Mutations in a nanobody designed against a CATRA-Associated Small Protein domain-containing protein

The target was a CATRA-Associated Small Protein domain-containing protein from Actinomadura.

Target sequence: MEKPLQAEAIGILREVLEWRLPRVRWERVERRLDDVAGALAEGDPANLRNAVYALELSGPDRAARIEDVLVLAPPPPTRERVGELVHRLESSVETPPAQVASGREDDASAG

Starting nanobody, numbered sequentially along the chain: EVQLVESGGGVVQPGGSLRLSCVASRILYELYFMAWYRQTPGNQRDWLATISYSGTTNYADSVKGRFTVSRDNAKNTVYLQMNSLRPEDTALYYCRDVVYNYWGQGTLVTVSS

Backbone model:
Amino acid sequence: MEKPLQAEAIGILREVLEWRLPRVRWERVERRLDDVAGALAEGDPANLRNAVYALELSGPDRAARIEDVLVLAPPPPTRERVGELVHRLESSVETPPAQVASGREDDASAG
Amino acid sequence: EVQLVESGGGVVQPGGSLRLSCVASRILYELYFMAWYRQTPGNQRDWLATISYSGTTNYADSVKGRFTVSRDNAKNTVYLQMNSLRPEDTALYYCRDVVYNYWGQGTLVTVSS
């Protein structure tokens, strides 16, 4: 897998962790995460790129809603799936980039 | 901000055992998809094991059968049991929260005769 696609996918997956969405929207996000998982299993970069784009579109991408609908942080299953997918993306590089430093890192190098 | 803290490293003879622990610094922070790595001087970190929140595990071939990752979610702690230790296991051992990309400071394991 090319490093730019890997880094973009990991970046979007990490953005999910910042989202605050109503419960029903999290169900949609989880389906998009399933799509990303499937594209990774297939190994087709075009399918992965499309799945990641569809995931990105499921987030809060415009002006915040003005209604006081209850929004939630990512549910535990969503957080778990993000971690699993990040690990799988990092493991798909034949020669992983450096995985260094304590504390929080830019993620293309974690493995 | 969350910090991961590894402990349990030390000096042990070949064939010996050690148990490493990893906790989060913040009491309400839950550990989800977690991993163990190790690093020798001049080299990149090598992945050793992963564990999901539900306890599903995976291991690198180099440690499979000798190392066991486990967790106690009530204590918010992840463990690495290391058995049949060899000199090549000498390294700085790190836990990682893969979800949020937090790394600990590492705990040193030295295996020497």

Nothing was tested in the laboratory; all structures and effects on binding were computed predictions.

In round 1, T56I left predicted binding essentially unchanged, and the starting design remained the running best. The pose shifted, but neither threonine nor isoleucine at this CDR2 position made a persistent contact with the target.

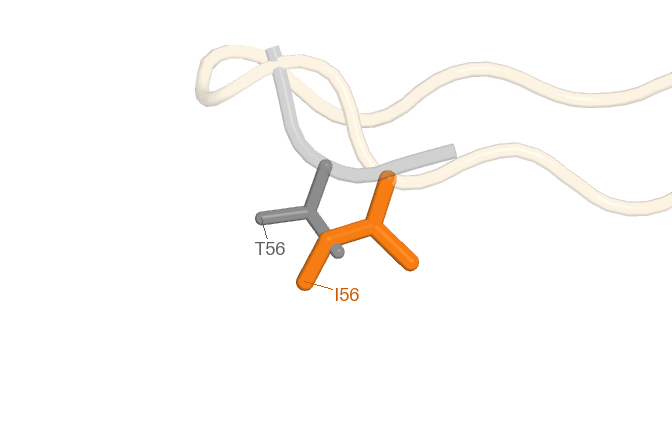
T56I, with no target residue near enough to draw; close-ups show old side chains in gray, new ones in orange and target residues in blue. Only one of the repeated predictions is pictured each time, with dashes for its possible hydrogen bonds; the description keeps to bonds found in a majority of the models.

In round 2, G55Y+T56I scored above the starting design and became the running best. Because T56I alone had been neutral, the gain probably came from Tyr55, at least alongside Ile56. The pose moved, yet neither CDR2 residue steadily engaged the target, so the contacts did not explain the result.

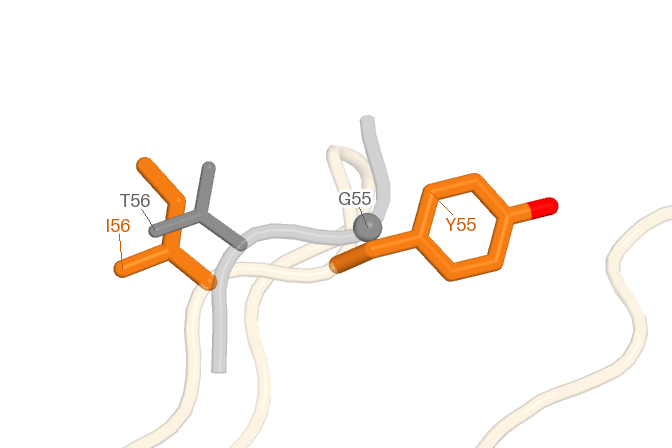
G55Y+T56I, with no target residue near enough to draw.

Round 3 tested Y53R+V99Q, and predicted affinity decreased sharply. Tyr53 in CDR2 had formed a backbone hydrogen bond with target Glu80. Val99 in CDR3 had formed another with target Arg14 while resting against target Leu17 and Arg79. The variant could not be placed reliably and was discarded. A polar glutamine may have suited the leucine surface poorly, but the two mutations were not separated.

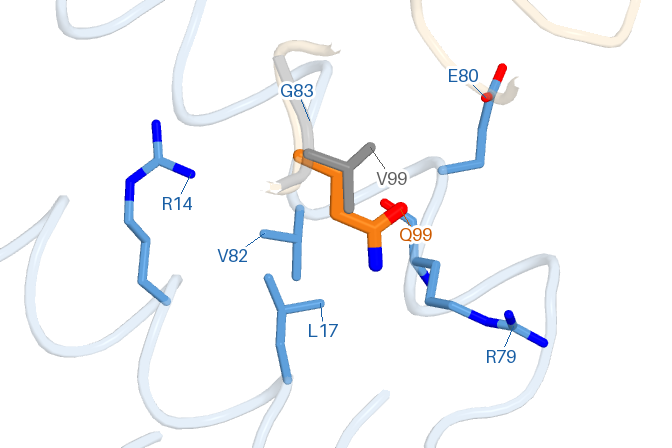
V99Q laid onto the earlier pose, with target Arg14, Leu17, Arg79, Glu80, Val82 and Gly83.

Y100H, in round 4, scored far below the running best. Tyr100 in CDR3 had lain against target Leu17 and Arg79, whereas histidine reached only the leucine. In the altered pose, binder Ser52 gained a hydrogen bond to target Glu80, and binder Phe33 lost its backbone bond to that residue. The smaller, more polar ring probably covered this patch less well.

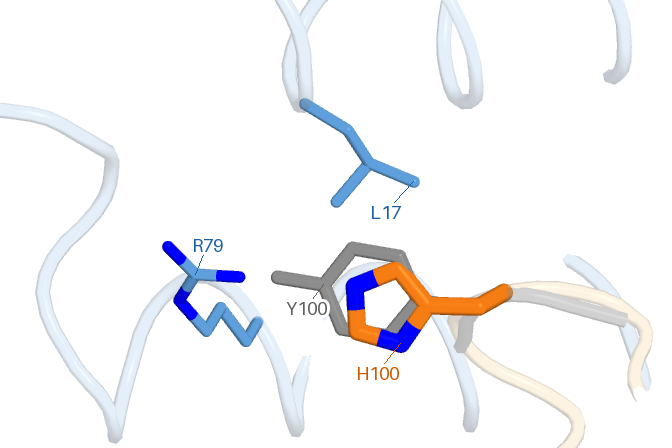
Y100H with target Leu17 and Arg79, the old binder laid onto the new pose.

With Y29S in round 5, the modelled interface improved, and the mutation was carried forward. Neither residue at this CDR1 position held a lasting target contact, but the binder settled differently. Its Ser52 now touched and hydrogen-bonded to target Glu80, and its Ser54 added a backbone bond there. Binder Phe33 lost its backbone bond to that glutamate, and binder Val99 and Tyr100 lost their packing against target Arg79. The benefit appeared indirect, perhaps arising from closer engagement of CDR2.

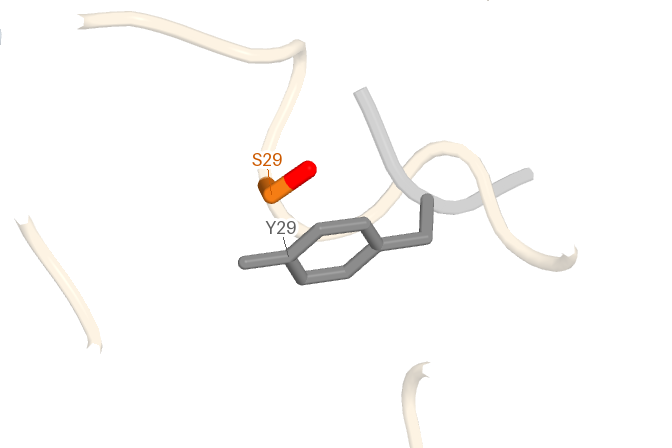
Y29S, the old binder laid onto the new pose, with no target residue near enough to draw.

Round 6 introduced S52P; predicted affinity increased, making this the running best. Proline gave up the serine's hydrogen bond and only grazed target Glu80. As the pose adjusted, however, binder Tyr55 gained a backbone bond to that glutamate and binder Tyr32 came to rest against it. Target Arg79 exchanged a hydrogen bond with binder Tyr100 for a salt bridge with binder Glu30. Proline restricts the backbone and may have held CDR2 in a shape suited to the glutamate.

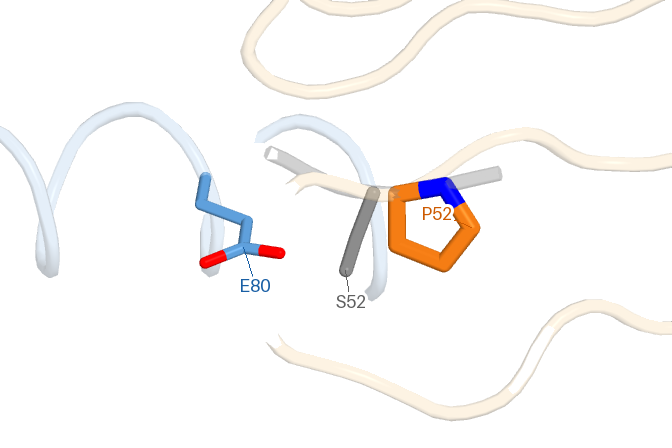
S52P beside target Glu80.

In round 7, T50A+Y55Q was inferior by the score and was not kept. In CDR2, alanine retained little of the contact between Thr50 and target His87. With the pose shifted, binder Gln55 kept the backbone bond to target Glu80 and hydrogen-bonded to target Glu84, but lacked the tyrosine's packing against both. Lost surface contact at either position may have outweighed the new bond.

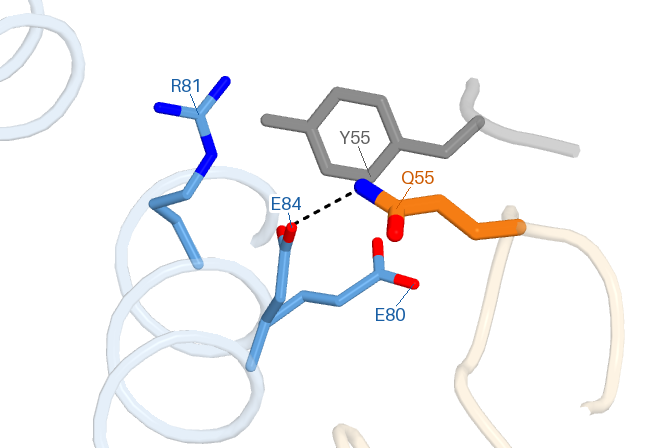
Y55Q with target Glu80, Arg81 and Glu84.

R96V+Y100R, in round 8, greatly reduced predicted binding. These CDR3 mutations removed the salt bridge from Arg96 to target Glu90 and the aromatic contact from Tyr100 to target Leu17, and no dependable pose emerged. The new arginine might also have been repelled by target Arg79, although neither mutation's share could be assigned.

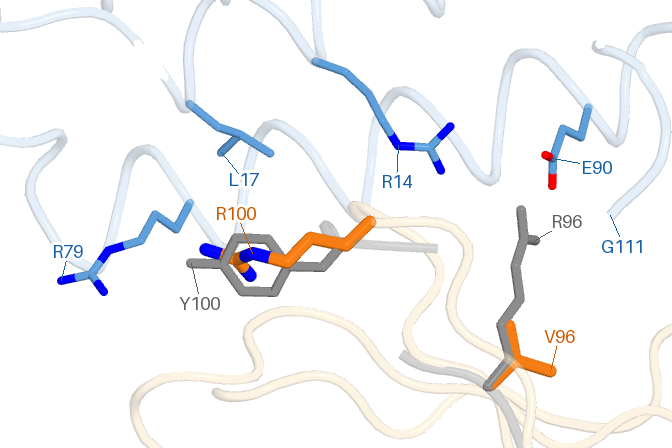
R96V+Y100R laid onto the earlier pose, with target Arg14, Leu17, Arg79 and Glu90.

In round 9, Y32S scored below the running best. The CDR1 tyrosine had spanned target Pro76, Arg79 and Glu80, while serine scarcely reached the glutamate. The salt bridge from binder Glu30 and the backbone bond from binder Tyr55 also disappeared, suggesting that the ring supported neighbouring interactions as well as its own.

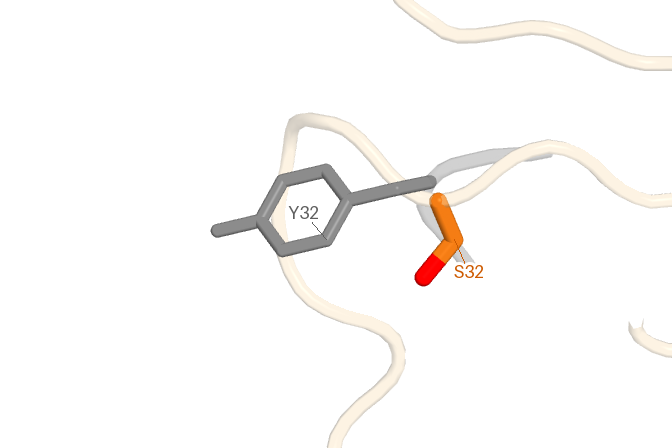
Y32S, the old binder laid onto the new pose, with no target residue near enough to draw.

Round 10 tested R96E, and the modelled interface deteriorated severely. Binder Arg96 had paired with target Glu90 despite lying near the like charge of target Arg14. Glutamate could in principle have attracted that arginine, but the variant had no reliable placement. Replacing the salt bridge with two opposed acids was the likely cause.

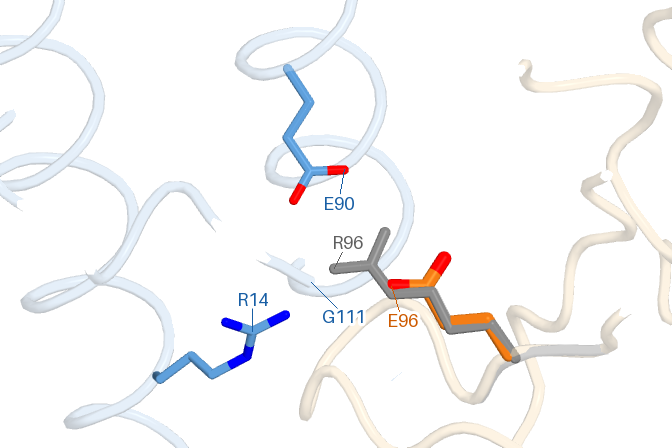
R96E laid onto the earlier pose, with target Arg14, Glu90 and Gly111.

F33Q, in round 11, was far inferior by the score. Phe33 in CDR1 had covered target Gly83, Glu84 and His87, and with glutamine the binding mode became uncertain. Glycine leaves room on a helix surface for a flat ring, which a flexible polar side chain probably could not replace.

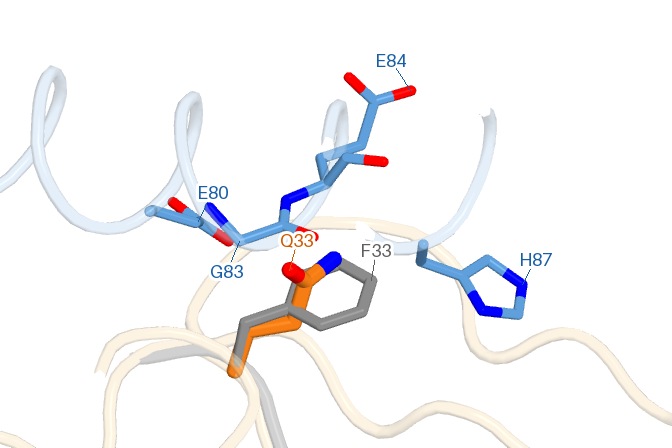
F33Q laid onto the earlier pose, with target Glu80, Gly83, Glu84 and His87.

With N101H in round 12, predicted affinity decreased. Histidine at this CDR3 position kept the asparagine's contact with target Arg14 and added a hydrogen bond to it. However, binder Val98 and Val99 both lost their backbone bonds to the same arginine. The new bond apparently displaced a more favorable arrangement.

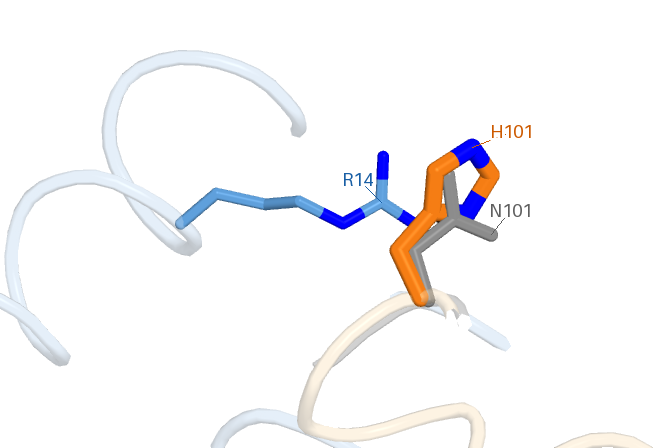
N101H with target Arg14, the old binder laid onto the new pose.

In round 13, Y55A+Y100D scored below the running best. Binder Ala55 preserved the backbone bond to target Glu80 but not the ring contacts with target Glu80 and Glu84. Binder Asp100 left target Leu17 and formed a salt bridge with target Arg79, which lost its pairing with binder Glu30 as the pose moved. One salt bridge thus replaced another, probably leaving the loss of aromatic packing uncompensated.

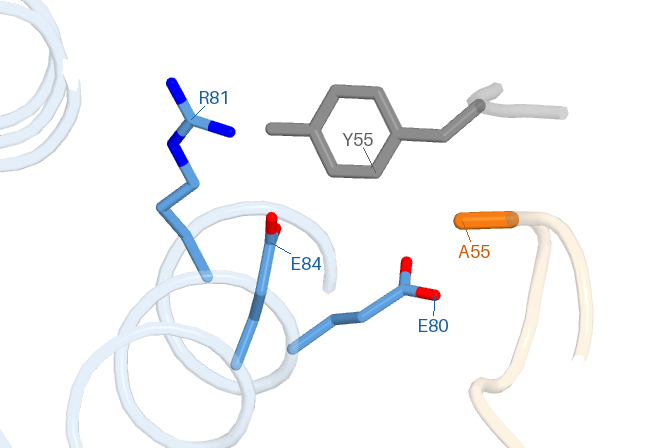
Y55A with target Glu80, Arg81 and Glu84.

Round 14 combined S29F+Y55G, and predicted binding was reduced. Binder position 29 still had no persistent target contact, and Gly55 retained none of the tyrosine's interactions. In the shifted pose, binder Pro52 leaned against target Glu80, while binder Glu30 lost its salt bridge. Both mutations roughly undid earlier gains, so either could have contributed.

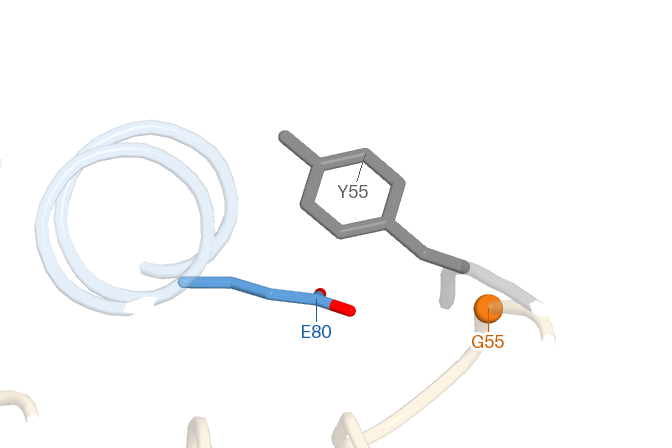
Y55G with target Glu80, the old binder laid onto the new pose.

F33E, in round 15, caused a steep decrease in predicted affinity. No trustworthy pose was obtained. Besides removing the ring from target Gly83 and His87, the mutation would have brought a negative charge close to target Glu80 and Glu84, where repulsion was plausible.

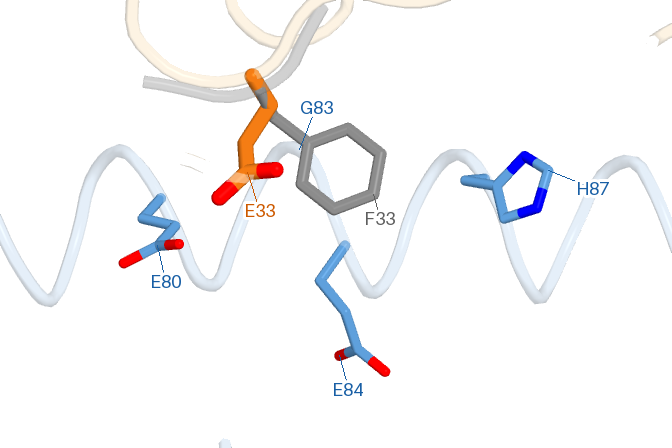
F33E laid onto the earlier pose, with target Glu80, Gly83, Glu84 and His87.

With V98P in round 16, the modelled interface deteriorated greatly. Val98 in CDR3 had sat against target Gly83 and Val86. Proline kept the backbone bond to target Arg14 but contacted target Val86 and His87 instead. The repositioned binder gained contact between its Phe33 and target Glu80, while its Glu30 and Val99 parted from target Arg79 and its Tyr100 from target Leu17. Here proline probably imposed an unsuitable loop shape.

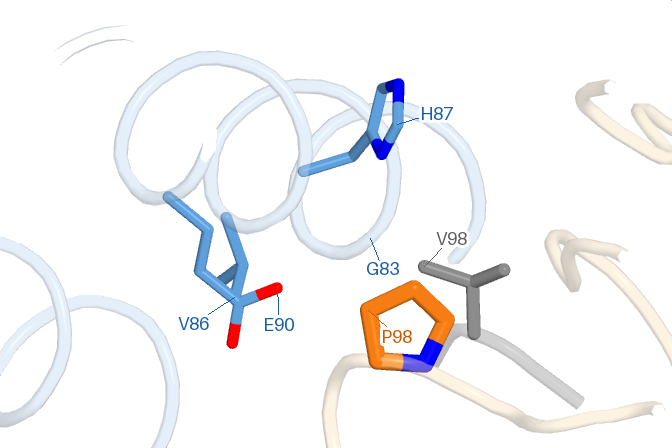
V98P with target Gly83, Val86, His87 and Glu90.

In round 17, F33H scored far below the running best. Although histidine is aromatic, the variant could not be positioned with confidence. Together with the glutamine and glutamate results, this suggested that the surface at target Gly83, Glu84 and His87 called for hydrophobicity, and that a flat ring alone was insufficient.

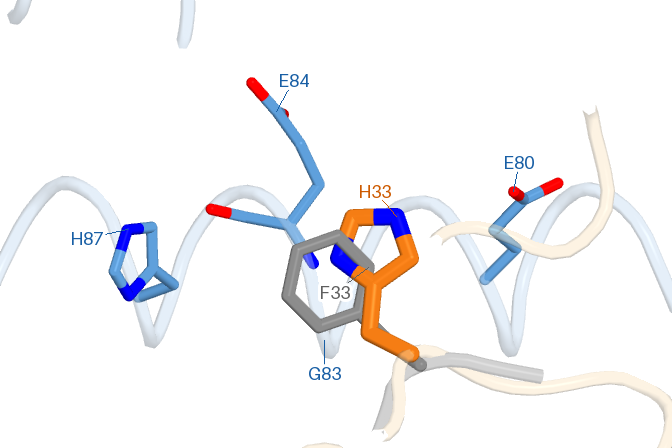
F33H laid onto the earlier pose, with target Glu80, Gly83, Glu84 and His87.

Round 18 tested Y32I, which reduced predicted binding. Isoleucine maintained contact with target Arg79 and Glu80 but not Pro76, and binder Tyr55 again lost its backbone bond. As with serine, the shorter side chain seemed unable to match the reach of tyrosine.

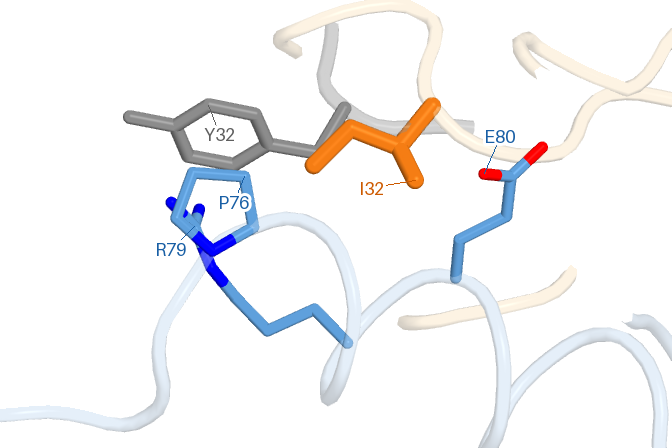
Y32I with target Pro76, Arg79 and Glu80.

The best design overall was that of round 6, carrying Y29S+S52P+G55Y+T56I. It scored far above the starting nanobody, and its interface was predicted with confidence.

Final sequence: EVQLVESGGGVVQPGGSLRLSCVASRILSELYFMAWYRQTPGNQRDWLATIPYSYITNYADSVKGRFTVSRDNAKNTVYLQMNSLRPEDTALYYCRDVVYNYWGQGTLVTVSS

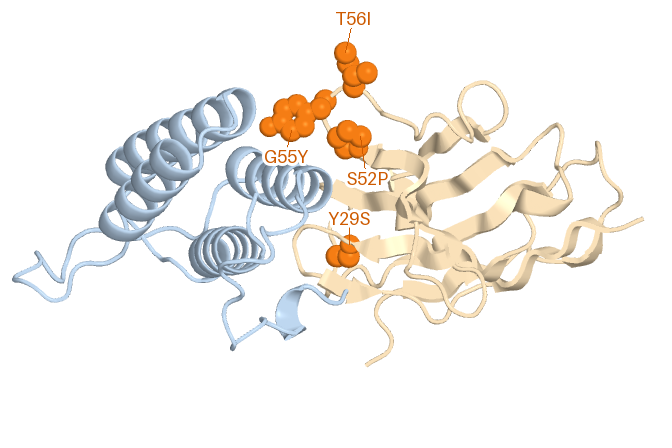
The final complex, with the target pale blue, the binder pale orange and side chains that differ from the start as orange spheres.

Overall, the predictions favored a binder that covered the target's helical surface with aromatic and aliphatic side chains. Binder Phe33 lay over target Gly83, Glu84 and His87, with binder Trp47 and Thr50 also meeting the histidine. The binder's Tyr32 reached target Pro76 and Arg79, its Val98 met target Gly83 and Val86, and its Val99 and Tyr100 covered target Leu17. Polar anchors surrounded this core: salt bridges from binder Arg96 to target Glu90 and from binder Glu30 to target Arg79, and backbone bonds from CDR2 to target Glu80 and from CDR3 to target Arg14. In the binder, the predictions also favored serine at 29, proline at 52 and tyrosine at 55. They disfavored polar replacements at 33, smaller side chains at 32 or 100, an acid at 96, proline at 98, and new polar contacts gained at the expense of existing packing or backbone bonds.